# Designing a minibinder against a DUF4198 domain-containing protein

The target is a DUF4198 domain-containing protein from the Vibrio harveyi group, or possibly one domain of it.

Target sequence: MIVLVEVFRDGQWQEANPQIGEMVRSTYSSGHVVEAAYMPSSEVPDALYPITLTQVDGAHSVNESLTRISATQGATIVLSGTVPIPDKAFITPIESINIATGGRTTLYKETQVINGVFQIELTLPAGKYRVTQELMNSELPKPFFSLEPIDIYITI

Starting binder, 65 residues: NRVSKEEFERILAELKELAKGLSEEQIKLIEAISRDVWENSTKENFLSLAEHQRRAIKKRLEAQQ

This is the structural model for those sequences.
């Protein structure tokens, strides 16, 4: 979660609302600090912003399109990808699916986007997990993201 | 492309035999994950999963001793 946003203005960092092209420094509750130029889109696109995985680490099986991921319980999986939005932090919803009953619960993971790149670290109990376009947009006022469904299987 | 149903059932039976000694919940999870991957993923992913499940079963049974 971001706890402080500063803009470099008049030779110093100060707490202010950024203008296009200004350097922004975001401080997270974790202690991480991210600096990037403020570059909001000058136009809202007609299409949704695509979330694309580019790399999966810590899994023992991943398909070519990075949409079917398998790992062992206790492994740390790192999902890396892109989304063409300004730097921000948000909470990624991940659906936990009880395979026996089809029952579903939602897990939430803090996610940081820096220069259109994100990483999510996961260490999950054995089970099935899914991230979908509907889920990513479920708490937004209108659909904003596109995403190919991602299935994650965690074995014993 | 996927393994035949007959081959899937053979592999699953071998996994469940290896898993004797684990809880019923763990055995049900092994079966459910195996079937979902067999139905919804590639032959290569299913076979890789099966191998990793064999290893995980052995490790868990050894840890119970």

The site on the target combines strand residues, including His60, Ser61, Arg68, Thr72, Tyr153 and Thr155, with loop residues such as Ile99, Ala100 and Ile156. All structures and outcomes here are computed, and none is measured. Each trial modifies the best design so far, called the parent sequence.

## Trial 1

Q: The starting binder has no reliable placement on the target, so its contacts are unknown. What does Leu22 to Val do in a binder loop?

A: It scores below the parent sequence. The shorter, branched side chain leaves the placement uncertain, and no contact explains the drop.

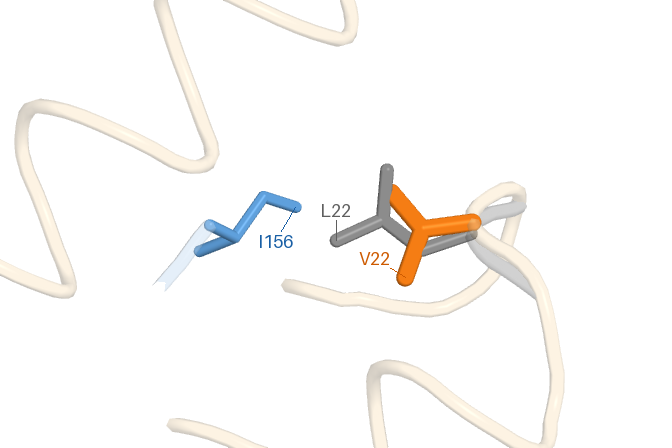
Leu22 to Val near target Ile156, with the old binder overlaid on the new pose (old side chain gray, new orange, target residues blue). These views use one predicted model apiece and draw its polar contacts as dashes; the discussion ignores those that don't recur across predictions.

## Trial 2

Q: How does an aromatic ring fare in binder helix 2, with Ile33 to Phe?

A: It is predicted to weaken binding. Extra bulk may be unwelcome here, though the complex is too uncertain to show why.

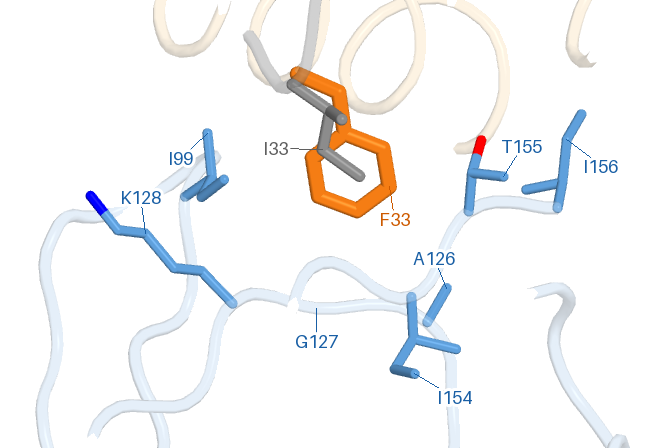
Ile33 to Phe, with target residues including Ile154, Thr155 and Ile156.

## Trial 3

Q: What about Leu29 to Trp, a turn earlier on the same helix?

A: The result is a predicted loss. The binder still has no settled position, so the cause remains open.

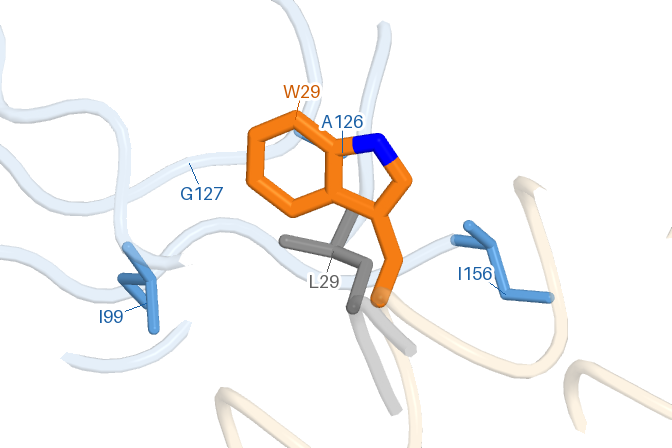
Leu29 to Trp, with target Ile99, Ala126, Gly127 and Ile156.

## Trial 4

Q: Ala56 to Lys puts a long, positive side chain on binder helix 3. What follows?

A: This is expected to hurt. Without a dependable arrangement of the chains, the effects of charge and size cannot be separated.

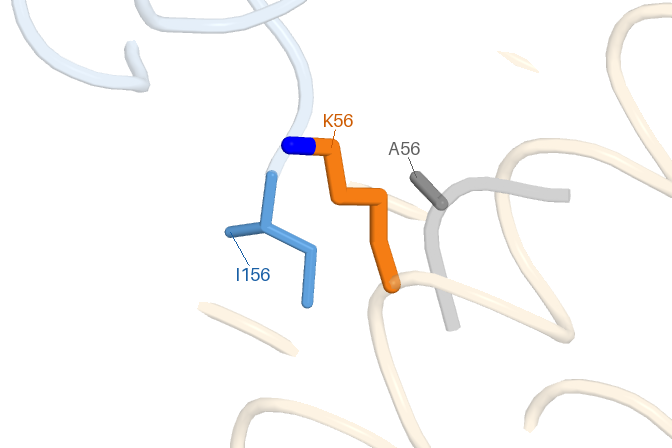
Ala56 to Lys, with target Ile156.

## Trial 5

Q: What happens when binder helix 2 takes Ile30 to Leu and Ile33 to Trp together?

A: The pair is predicted to diminish binding, and placement stays unresolved. Trp33 may share a size problem with Phe33, but Leu30 could also contribute.

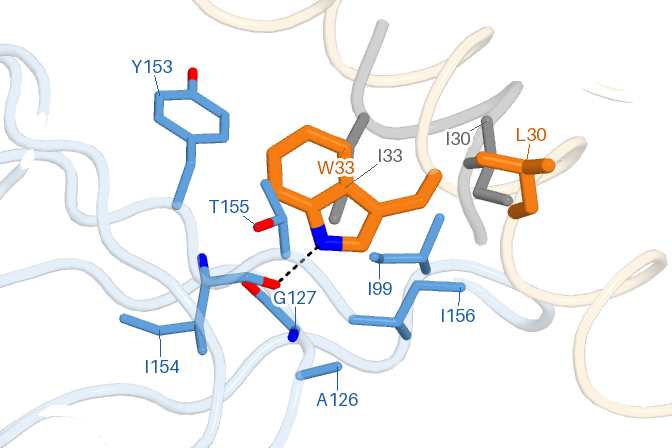
Ile30 to Leu and Ile33 to Trp, with target residues including Tyr153, Thr155 and Ile156.

## Trial 6

Q: How does the binder respond to Val37 to Leu in helix 2, plus Ser48 to Ala in helix 3?

A: It scores below the parent sequence, still the starting design. Both new residues generally favor helices, but no trustworthy interface emerges to explain the result.

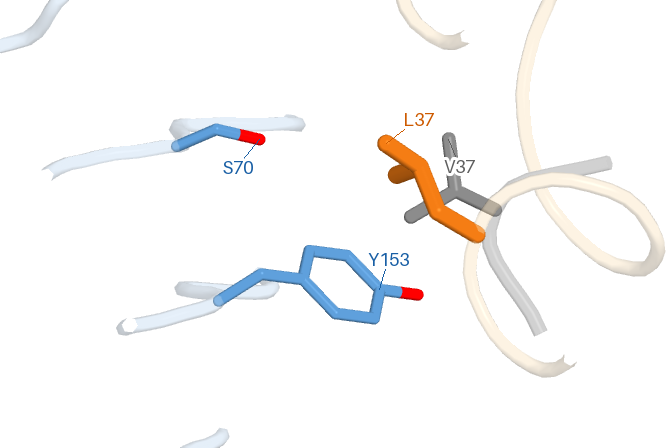
Val37 to Leu, with target Ser70 and Tyr153.

## Trial 7

Q: Binder Asn45, in helix 3, has no assignable contacts. What does Asn45 to Lys do?

A: It brings a large predicted gain and joins the parent sequence. The binder now has a defined position, with Lys45 hydrogen bonding through its backbone to target His60 and also bonding to that residue's backbone. Lysine's longer reach plausibly helps anchor the helix against this strand.

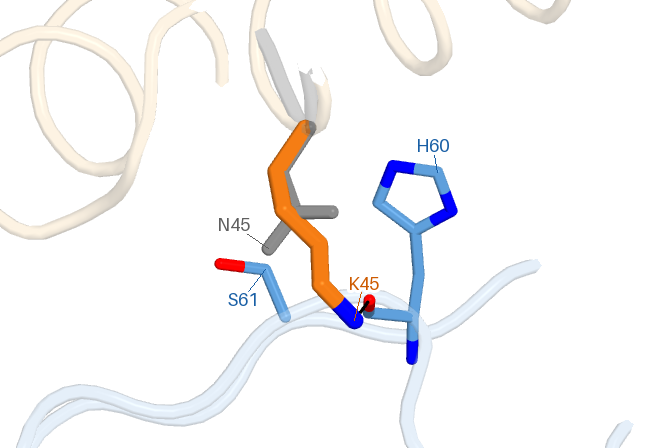
Asn45 to Lys near target His60 and Ser61, with the old binder overlaid on the new pose.

## Trial 8

Q: Binder Asn40, in helix 2, rests against target Arg68. What comes of Asn40 to His?

A: A large predicted loss follows, and the binder's placement becomes uncertain again. The rigid ring may fit poorly beside Arg68, but no contacts are available to confirm this.

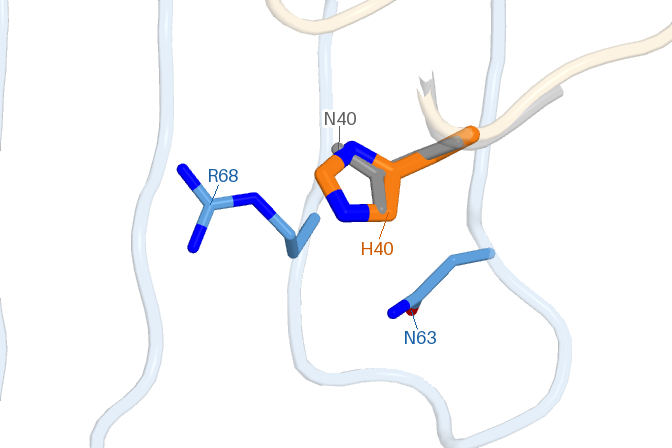
Asn40 to His near target Asn63 and Arg68, with the variant overlaid on the earlier design's pose.

## Trial 9

Q: Binder Leu49, in helix 3, lies against target His60. How does Leu49 to Ile compare?

A: It scores far below the parent sequence, with no reliable docking. Because these residues are isomers, shape is the likely cause: isoleucine branches next to the backbone, which may disturb the helix or its fit.

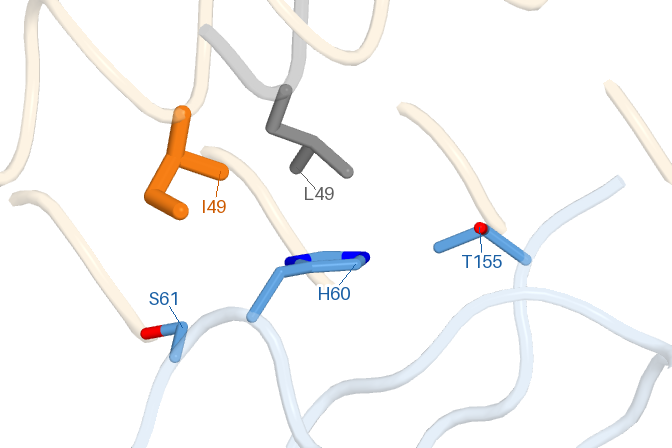
Leu49 to Ile, with target His60, Ser61 and Thr155.

## Trial 10

Q: Binder His52, in helix 3, touches target Thr72 and Thr155 and hydrogen bonds to the latter. What does His52 to Phe do?

A: Predicted binding is about unchanged, and His52 stays. Phe52 keeps only the Thr72 contact. Elsewhere, binder Val37 and Ser41 leave target Ser61, Lys45 trades its backbone's bond to target His60 for packing, and Ser48 gains a hydrogen bond to that histidine. These shifts may cancel out.

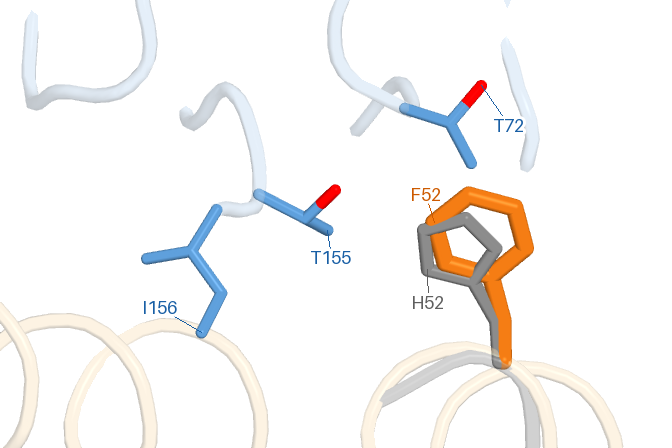
His52 to Phe, with target Thr72, Thr155 and Ile156.

## Trial 11

Q: In binder helix 3, Ile57 grazes target Ile156, while Arg60 leans on it and hydrogen bonds to target Gln73. What about Ile57 to Tyr with Arg60 to Phe?

A: Together they are predicted to weaken binding greatly. The binder can no longer be placed with confidence. The rings may crowd this end of the helix, though neither can be blamed individually.

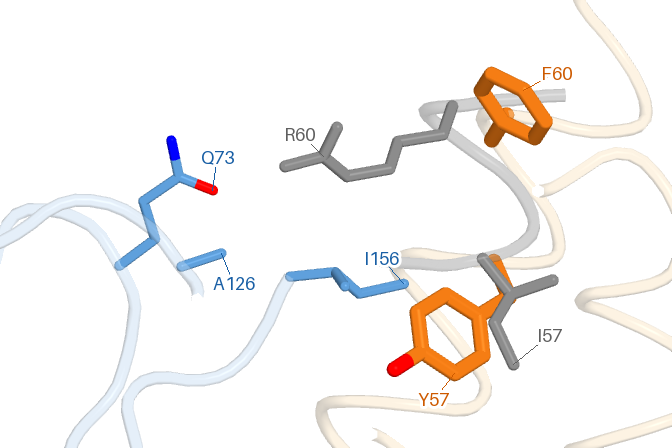
Ile57 to Tyr and Arg60 to Phe near target Gln73, Ala126 and Ile156, with the variant overlaid on the earlier design's pose.

## Trial 12

Q: Binder Lys28, in helix 2, contacts target Ile99 and Ala100, and binder Arg60 meets target Gln73 and Ile156. What follows from Lys28 to Leu with Arg60 to His?

A: The pair is predicted to boost binding, and both substitutions carry forward. Leu28 keeps the same partners. The binder's new His60 retains target Ile156 but loses the Gln73 bond, and binder His52 stops packing against target Thr155. Leucine plausibly suits the nonpolar Ile99 and Ala100 better than lysine does, but either substitution could account for the gain.

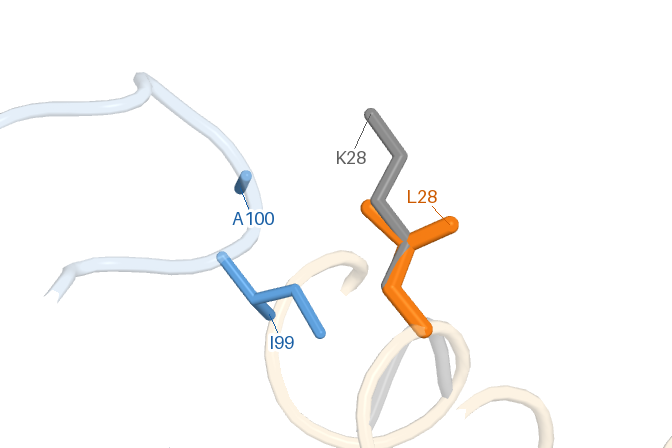
Lys28 to Leu, with target Ile99 and Ala100.

## Trial 13

Q: Binder Ile33, in helix 2, now sits against target Ser70, Tyr153 and Thr155. How does Ile33 to Thr fare?

A: It scores above the parent sequence and is kept. Thr33 gives up Ser70 but holds Tyr153 and Thr155, while binder Leu29 gains contact with Thr155. A smaller, polar side chain may settle more easily among these hydroxyl-bearing neighbors, which fits the earlier predicted losses with Phe and Trp.

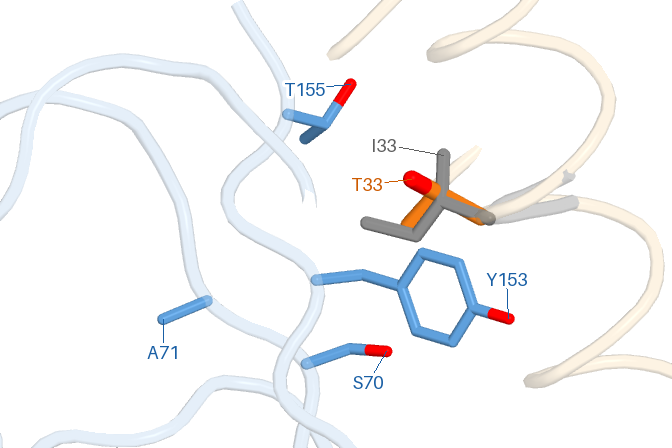
Ile33 to Thr, with target Ser70, Ala71, Tyr153 and Thr155.

## Trial 14

Q: On binder helix 2, Leu28 touches target Ile99 and Ala100, and Asn40 touches target Arg68. What do Leu28 to Ala and Asn40 to Tyr do together?

A: They score about level with the parent sequence, and neither is kept. Ala28 reaches only Ile99. Tyr40 spreads across target Ser61, Val62, Asn63 and Arg68 and hydrogen bonds to the Ser61 backbone. Among other shifts, binder Glu39 gains a salt bridge to Arg68, while binder Ser41 and Lys45 lose hydrogen bonds. Gains may offset losses, and a ring at position 40 apparently need not disrupt the complex, so bulk alone does not explain the His40 result.

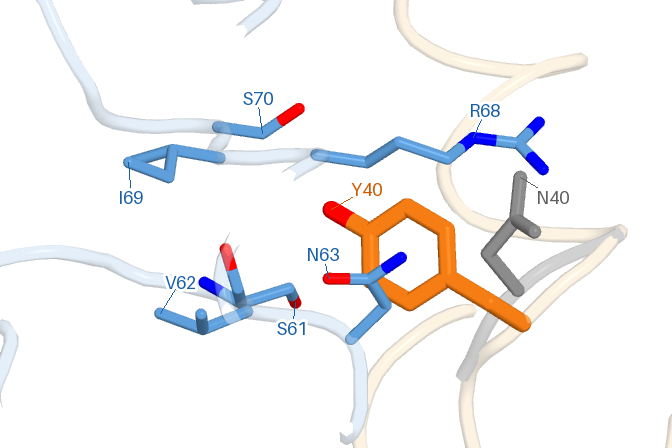
Asn40 to Tyr, with target residues including Ser61, Val62, Asn63 and Arg68.

## Trial 15

Q: In binder helix 3, Ser48 only brushes target His60, while His52 contacts target Thr72 and hydrogen bonds to the backbone of target Ile156. What about Ser48 to Tyr with His52 to Glu?

A: The combination is expected to hurt and is dropped. Tyr48 lies against target His60, but Glu52 finds no lasting partner. The start of binder helix 2 gains contacts, while binder Asn40 and Ser41 lose theirs. Since Phe52 is tolerated, losing the ring or adding charge here may be costly, although Tyr48 could also be responsible.

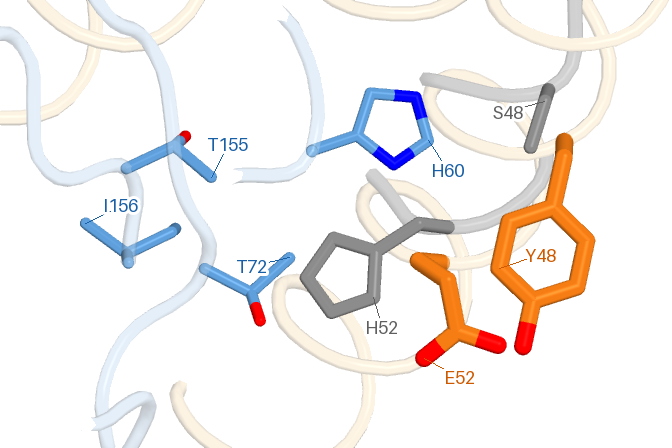
Ser48 to Tyr and His52 to Glu, with target His60, Thr72, Thr155 and Ile156.

## Trial 16

Q: Binder Glu25, in helix 2, skims target Asn98, Ile99 and Ala100. Binder Leu49 meets target His60 through packing and a backbone hydrogen bond. What do Glu25 to Asp and Leu49 to Phe do?

A: They make little predicted difference, so the parent sequence stands. Asp25 contacts Asn98 and hydrogen bonds to the Ile99 backbone. Phe49 loses the backbone bond but touches target His60, Thr72 and Thr155. Other contacts form, while binder Asp36, Asn40 and Ser41 lose target Tyr153, Arg68 and Ser61 respectively, suggesting an even trade. Tolerance of Phe49 in this pair fits the idea that isoleucine's problem is its branching.

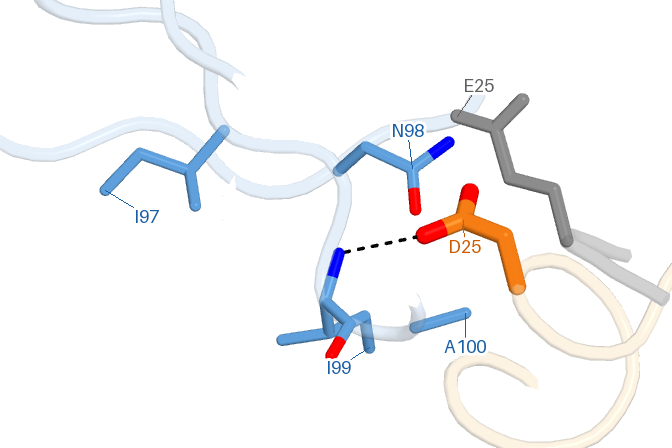
Glu25 to Asp, with target Ile97, Asn98, Ile99 and Ala100.

## The resulting design

The best design comes from trial 13 and carries Lys28 to Leu, Ile33 to Thr, Asn45 to Lys and Arg60 to His. It scores far above the start and has a confidently predicted interface.

Final sequence: NRVSKEEFERILAELKELAKGLSEEQILLIEATSRDVWENSTKEKFLSLAEHQRRAIKKHLEAQQ

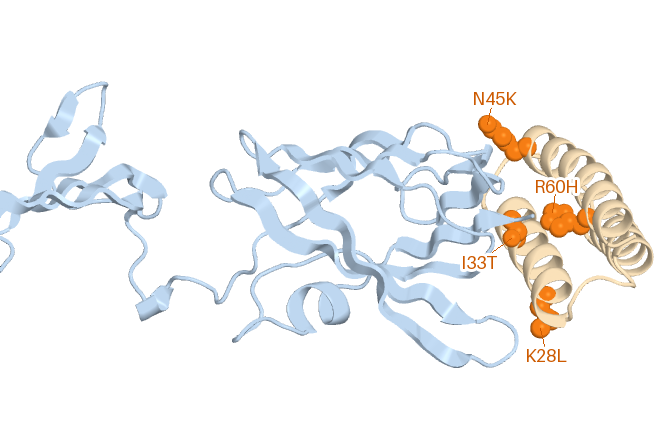
The whole final complex, with the target pale blue, the binder pale orange and side chains that differ from the start as orange spheres.

## What this target wants

The predictions favor a binder that engages the site with helices 2 and 3. On helix 3, the clearest preference is Lys45, which joins Leu49 at target His60. Position 52 accepts a His or Phe ring against target Thr72. Binder Gln53 hydrogen bonds to target Thr155, and binder Ala56 and His60 cover target Ile156.

On helix 2, the favored design sets nonpolar side chains against the target's loops: Leu28 on Ile99 and Ala100, Leu29 on Ala126 and Gly127, and Ile30 on Ile156. The gain from binder Leu28 and His60 is seen only as a pair. Small residues, Ala32 and Thr33, fit against target Tyr153. Farther along, binder Asp36 forms a salt bridge with target Arg68, Asn40 touches the same arginine, and binder Val37 and loop residue Ser41 meet target Ser61.

The predictions argue most strongly against binder His40, Ile49 and the pairing of Tyr57 with Phe60. They also disfavor Tyr48 with Glu52 and, at least in the starting design, large aromatics at 29 or 33, Val22, Lys56, and Leu37 with Ala48. New local contacts often come with losses elsewhere, so the predictions favor side chains that fit while preserving the rest of the interface.